The starting design was a 64-residue minibinder that rested two helices against a phage head-tail adaptor (modular protein) from Hyphomicrobiales, possibly a single domain of that protein.

Target sequence: MCKCGADFASSANTRIAVQSFVATDDDAGGREETWQDAFSAWAVVEPMAGREIYVNAQLQSRVDARITIRYRADLSDTTQAAKNRVKVGTRTYNITAVRNLSGDMKTEGTEFQQLFCVEGEPS

Starting binder sequence: DNEIEYKVFDMFQDLIMSYKEKGSPKVPMFDKDGNPIKLSIKEARKYLERNLDVLVELYLKLQQ

Structure prediction before any mutation:
Amino acid sequence: MCKCGADFASSANTRIAVQSFVATDDDAGGREETWQDAFSAWAVVEPMAGREIYVNAQLQSRVDARITIRYRADLSDTTQAAKNRVKVGTRTYNITAVRNLSGDMKTEGTEFQQLFCVEGEPS
Amino acid sequence: DNEIEYKVFDMFQDLIMSYKEKGSPKVPMFDKDGNPIKLSIKEARKYLERNLDVLVELYLKLQQ
Repeated sequence: MCKCGADFASSANTRIAVQSFVATDDDAGGREETWQDAFSAWAVVEPMAGREIYVNAQLQSRVDARITIRYRADLSDTTQAAKNRVKVGTRTYNITAVRNLSGDMKTEGTEFQQLFCVEGEPS
Repeated sequence: DNEIEYKVFDMFQDLIMSYKEKGSPKVPMFDKDGNPIKLSIKEARKYLERNLDVLVELYLKLQQ
């Protein structure tokens, strides 16, 4: 019985942009803080209506969207992933947790990632 | 590392979606021997998911 992620390519209909936070000092004694494009991807974006979800045995008290992409090592750790945000059209999502999945979408692995997100400020 | 799989998937999904946006009935794809085949949008999406390893090997051969 094939239980691979066979539906991902058929379901990944949303183009997302992932941005990294970058802070640099300028010569005027100020601090420049910008969001810079890191990469873009085709994703499955699932609205979660702010519900509570357990991720990695920890309760995420509010999840507005679950965004599924193919696995990336730079997003595999929640602390590092949280330094990024996801733009979906005009919506902005802050990553609060990551689940790394095998091809069956059920067990831990390195084929897919689920990004659990809270909608943030649009600007 | 899965960086190559990510790149190849993104490249072919982008290709499929671009043909879909143009209203084209068929998308160029490749079989395991590197021969061109034409698939419908639905067939191409299933092919990409089920044959990513084939497409990765072909991509790597073209990169040397």

All structures and binding effects here were model predictions, and experiments might show otherwise.

On the binder's first helix, Phe9 lay against target Phe8, Ala9 and Arg70, while Glu5 and Asp10 formed salt bridges with target Arg70 and Arg15, respectively. Binder Asn2 and Tyr6 met the target around Arg70 to Arg72, and binder Gln13 and Met17 leaned on target Trp42. From the second helix, Arg45, Leu48 and Glu49 gathered around the short target helix running from Phe8 to Ser11. This design was the first reference, the best design so far against which a variant was compared.

Once arginine 45 was changed to lysine, the binder was predicted to grip the target far more loosely than the reference did. The arginine had hydrogen-bonded to target Asn13 and the backbone of Ala9 and Ser10. The variant could not be placed reliably on the target, so no new contacts explained the loss, and arginine stayed.

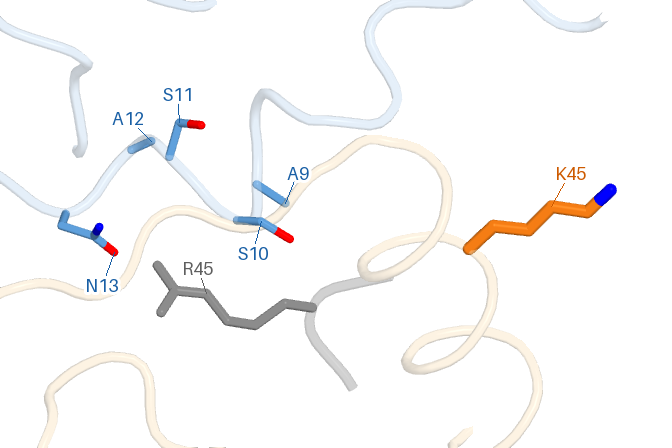
Arginine 45 to lysine, laid onto the earlier pose beside target Ala9, Ser10 and Asn13, with the old side chain gray, the new one orange and target residues blue. Here and below, any dashes link polar atoms that lie close in one sampled model; only those that persist from model to model count as bonds in the text.

Introduced into the binder, aspartate 1 to serine improved the predicted affinity. Neither residue made lasting contact with the target from this terminal loop, so the contacts did not account for the gain. The variant became the reference.

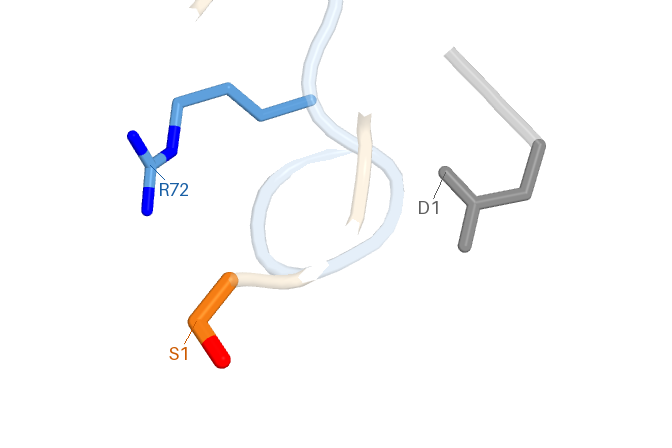
Aspartate 1 to serine near target Arg72, with the old binder laid onto the new pose.

With phenylalanine 9 changed to isoleucine, the binder was modelled as a far looser partner. The ring had rested on target Phe8, Ala9 and Arg70, and no trustworthy arrangement emerged without it. A shorter, branched side chain probably could not cover the same surface. Phenylalanine was retained.

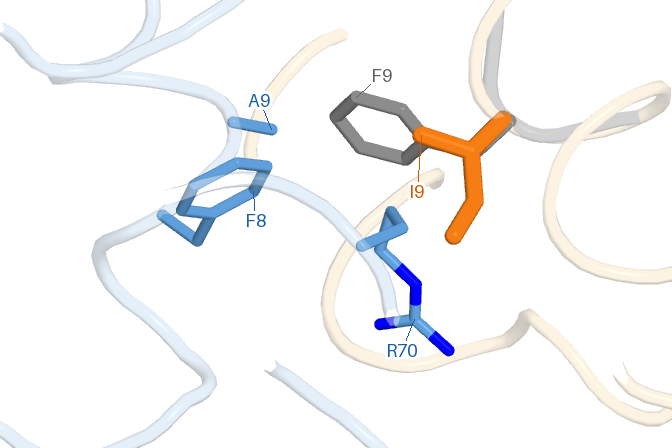
Phenylalanine 9 to isoleucine, laid onto the earlier pose beside target Phe8, Ala9 and Arg70.

The tyrosine 6 to asparagine variant was predicted to be better able to bind the target. In the reference, this first-helix tyrosine lay against target Arg72 alone. Asparagine instead hydrogen-bonded to target Arg70 and the backbone of Tyr71, suggesting that a compact amide suited this polar stretch better than a bulky ring. The substitution was carried forward with Ser1.

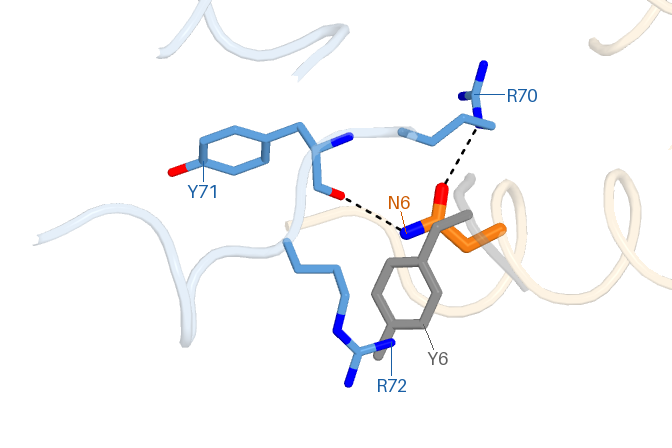
Tyrosine 6 to asparagine beside target Arg70, Tyr71 and Arg72.

After arginine 50 was changed to isoleucine, the binder was expected to hold the target about as tightly as the reference did. Neither side chain engaged the target steadily from this second-helix position, which probably explained the tolerance. Next door, binder Glu49 lost its contact with target Phe8 and came near the like charge of Asp7. The substitution was not kept.

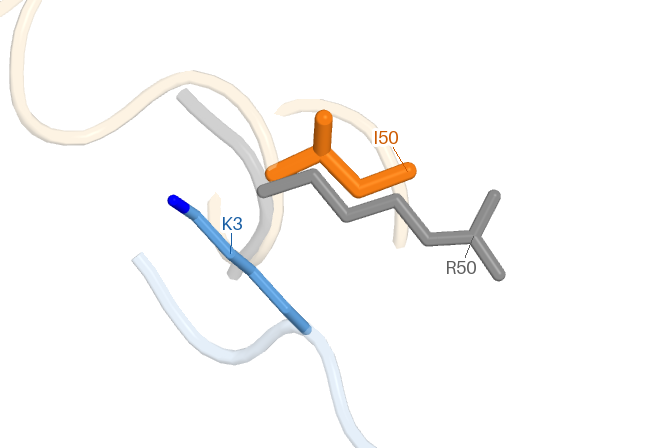
Arginine 50 to isoleucine, shown with target Lys3.

Glutamate 5 to glutamine conserved the computed affinity. The glutamate's salt bridge with target Arg70 gave way to a glancing contact from the neutral amide, so the charge pair appeared to contribute little overall. The reference stood.

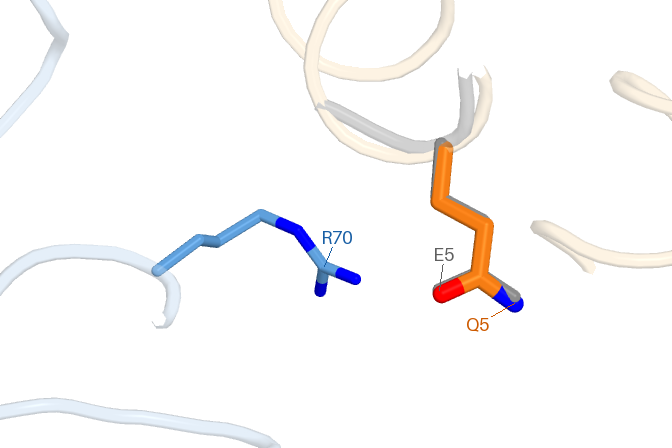
Glutamate 5 to glutamine beside target Arg70.

Engineering phenylalanine 9 to glutamate made the binder a much looser partner in the prediction. The ring's packing on target Phe8, Ala9 and Arg70 was removed, and the variant found no dependable position. A carboxylate was presumably a poor match for the nonpolar part of this patch, even with an arginine nearby, and the variant was set aside.

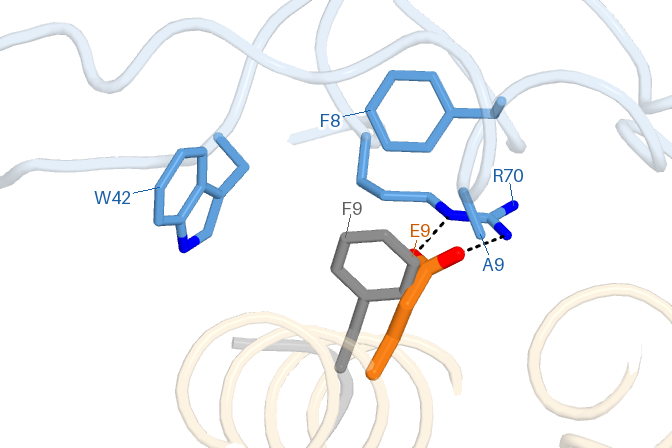
Phenylalanine 9 to glutamate among target Phe8, Ala9, Trp42 and Arg70.

The glutamate 5 to arginine variant was computed to be about as able to bind as the reference. Reversing the charge replaced the salt bridge to target Arg70 with one to Glu111, while putting two positive groups close together. With opposite target charges side by side, attraction and repulsion may have roughly cancelled for either residue. The binder kept Glu5.

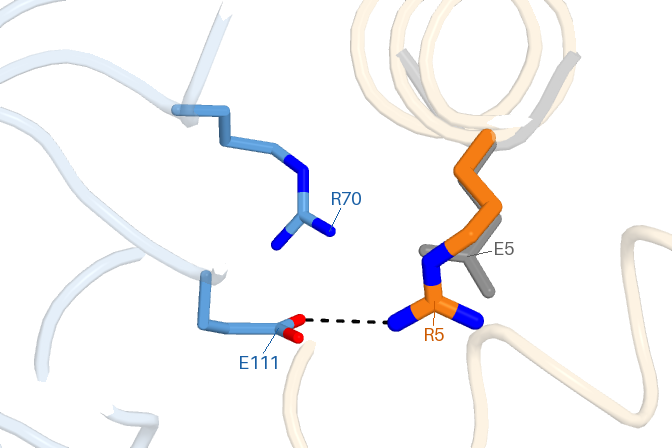
Glutamate 5 to arginine beside target Arg70 and Glu111.

Once phenylalanine 9 was changed to alanine, the predicted grip was far weaker than that of the reference. A methyl group could hardly span target Phe8, Ala9 and Arg70 as the ring had, and the binder's placement was again uncertain. Together with the isoleucine result, this suggested that the site needed size and shape as well as nonpolar character. Phenylalanine remained.

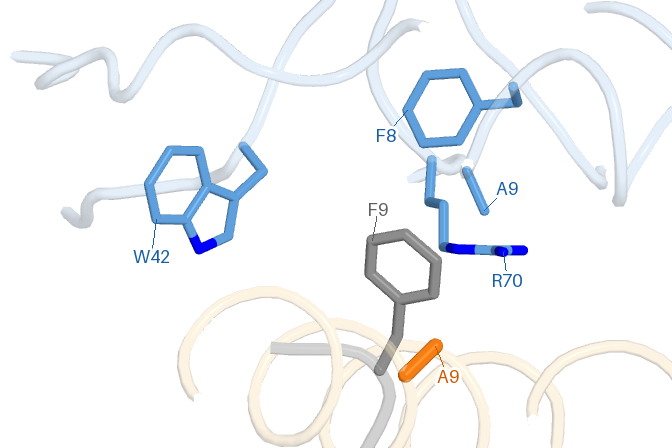
Phenylalanine 9 to alanine among target Phe8, Ala9, Trp42 and Arg70.

Introduced into the second helix, leucine 48 to phenylalanine severely compromised the predicted affinity. Leucine had only grazed target Ala9, and phenylalanine made no persistent target contact. Elsewhere, binder Asn6 gained packing against target Arg70, and binder Glu49 a hydrogen bond to the backbone of target Phe8. These contacts did not explain the loss, though the larger ring may have disturbed how the binder's helices fitted together. Leucine was kept.

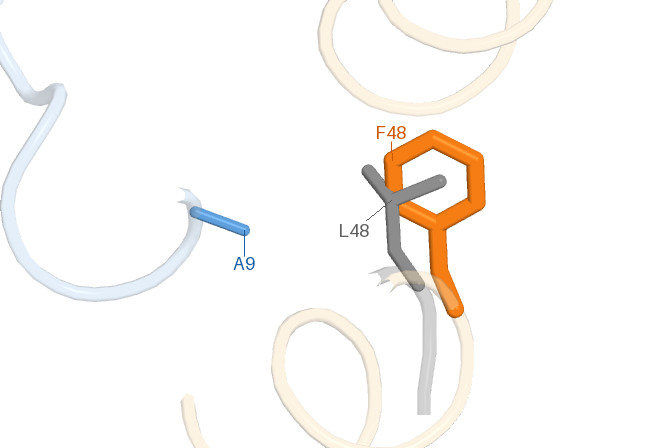
Leucine 48 to phenylalanine near target Ala9.

With aspartate 10 changed to glutamine, the binder was modelled as an essentially unchanged partner. The salt bridge to target Arg15 became a hydrogen bond, and the longer side chain also touched target Ala41 and bonded to the backbone of Trp42. Binder Asn6, however, lost its hydrogen bond to target Arg70. Gains and losses seemed to balance, and the reference stayed.

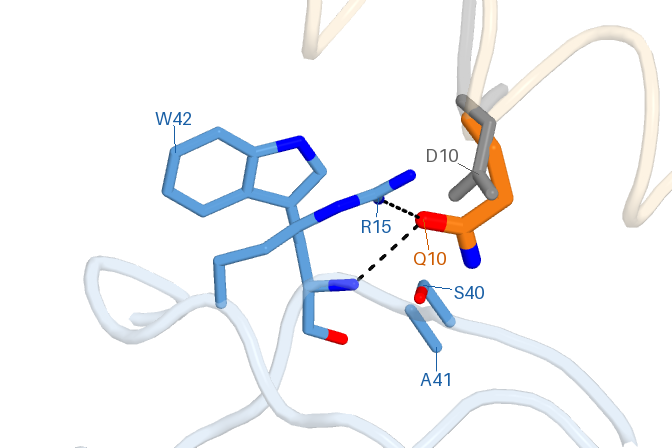
Aspartate 10 to glutamine beside target Arg15, Ala41 and Trp42.

The arginine 45 to threonine variant was predicted to bind about as well as the reference. Threonine gave up the hydrogen bonds to target Asn13 and the backbone of Ala9 and Ser10, but still nestled against the latter two, and binder Met17 picked up a contact with target Asn13. In this reference, packing appeared to be enough at position 45. The substitution was not adopted.

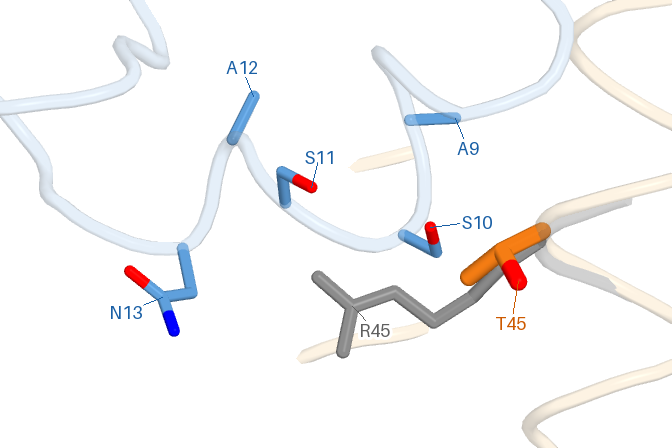
Arginine 45 to threonine beside target Ala9, Ser10 and Asn13.

After glutamate 49 was changed to asparagine, the computed grip was about as tight as before. Glutamate had lain against target Phe8 and Ala9 and hydrogen-bonded to the Ala9 backbone. Asparagine touched target Asp7 and bonded to the Phe8 backbone instead, while binder Asn6 gained packing on target Arg70. One backbone bond plausibly stood in for the other, and the reference was unchanged.

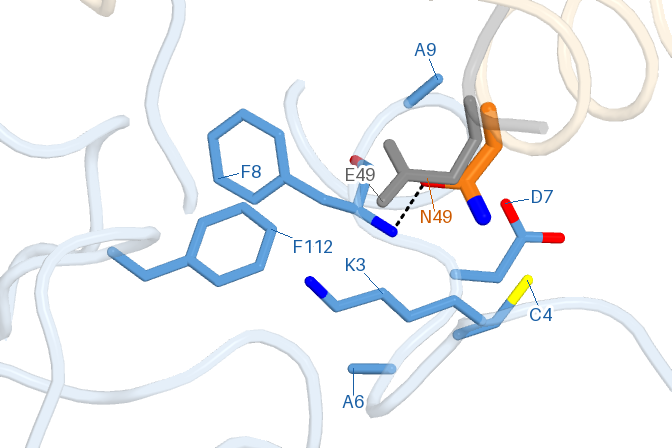
Glutamate 49 to asparagine beside target Asp7, Phe8 and Ala9.

Introduced into the first helix, glutamine 13 to methionine improved the modelled affinity. Glutamine had hydrogen-bonded to the backbone of target Ala9 and Ala12 while leaning on Trp42. Methionine packed against both Ala9 and Trp42, and binder Arg45 gained a bond to the backbone of target Ala12. A flexible nonpolar chain probably suited the space between a methyl group and an indole ring better than an amide, which is costly to strip of water. Met13 joined Ser1 and Asn6 in the reference.

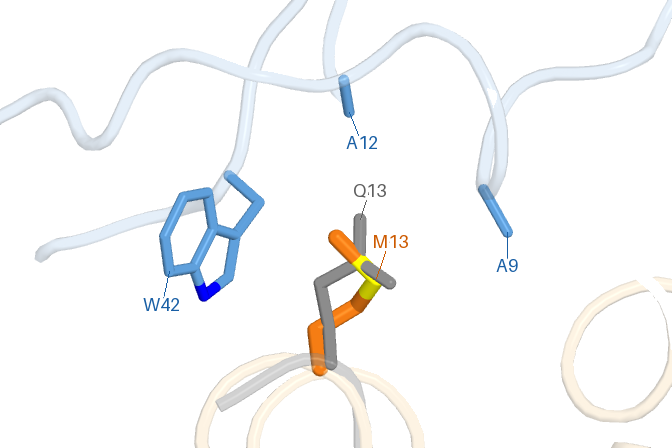
Glutamine 13 to methionine beside target Ala9, Ala12 and Trp42.

Engineering arginine 45 to leucine left the binder, by prediction, much the same partner. Like threonine, leucine kept the packing on target Ala9 and Ser10 without arginine's hydrogen bonds. Binder Met13 gained a contact with target Ala12, while binder Asp14 lost a salt bridge to target Arg15 and binder Glu49 its packing on target Ala9. The hydrogen bonds at position 45 again looked dispensable, but leucine was not carried forward.

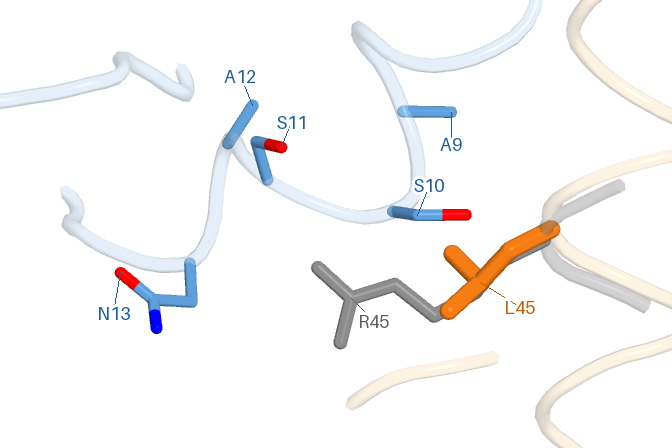
Arginine 45 to leucine beside target Ala9, Ser10, Ala12 and Asn13.

The phenylalanine 9 to glutamate variant, now made in the reference containing Met13, was predicted to be far less able to bind. This time the glutamate formed a salt bridge with target Arg70 in place of the ring's packing on Phe8, Ala9 and Arg70. Binder Glu5 lost its own bridge to that arginine, and binder Asn6 its hydrogen bond. Neither the new charge pair nor added packing by binder Asn6, Met13 and Leu48 seemed able to replace the ring, which was retained.

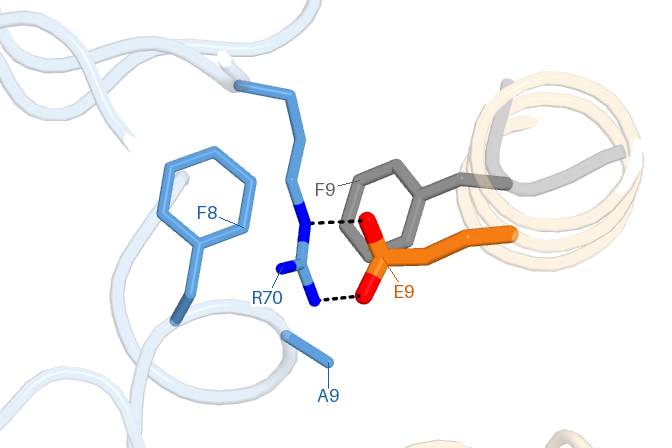
Phenylalanine 9 to glutamate beside target Phe8, Ala9 and Arg70.

Once arginine 45 was changed to lysine in this reference, the binder was expected to grip about as tightly as before. Lysine preserved the packing on target Ala9 and Ser10 and the hydrogen bond to Asn13, losing the backbone bonds. The same substitution had carried a large predicted cost in the starting design, so the intervening changes may have made the interface less dependent on this position. Arginine stayed.

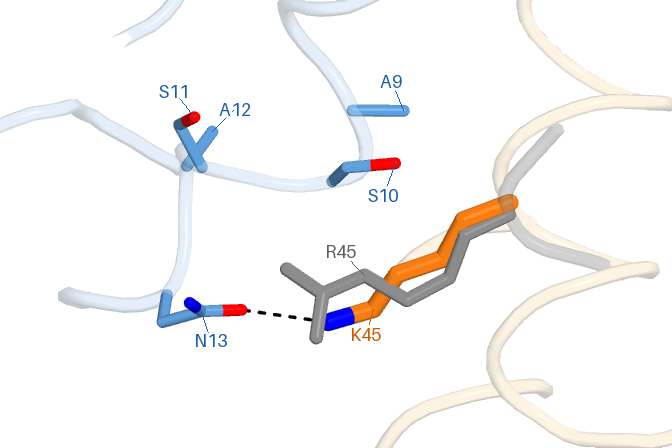
Arginine 45 to lysine beside target Ala9, Ser10, Ala12 and Asn13.

The best design overall combined aspartate 1 to serine, tyrosine 6 to asparagine and glutamine 13 to methionine. It was predicted to bind far better than the starting design, and its interface was modelled with confidence.

Final binder sequence: SNEIENKVFDMFMDLIMSYKEKGSPKVPMFDKDGNPIKLSIKEARKYLERNLDVLVELYLKLQQ

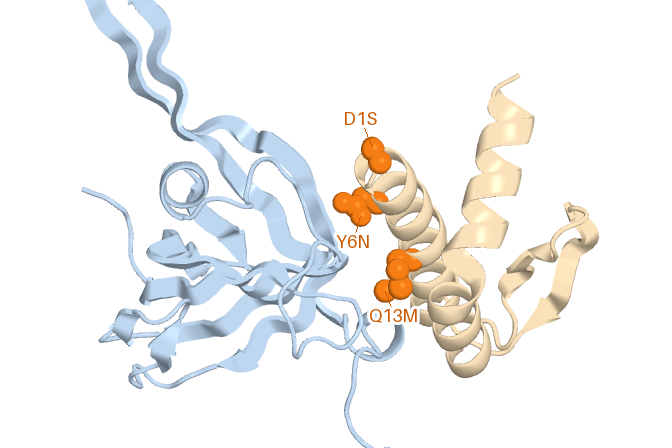
The whole final complex, with the target pale blue, the binder pale orange and the side chains that differ from the start as orange spheres.

The predictions favored a binder built around phenylalanine at position 9, covering target Phe8, Ala9 and Arg70. Along the same helix, they preferred methionine at 13, for nonpolar packing against target Ala9 and Trp42, and a small hydrogen-bonding amide at 6, facing target Arg70 and the Tyr71 backbone. Serine was favored over aspartate at position 1, for no reason visible in the contacts.

Binder positions 5, 10, 49 and 50 tolerated the substitutions tried without predicted gain. Position 45 accepted threonine, leucine or lysine in later references, each still lying against target Ala9 and Ser10, though the early lysine result left arginine the safer choice. The changes to avoid, according to the predictions, were a bulky ring in place of leucine 48 and a smaller or acidic side chain in place of phenylalanine 9.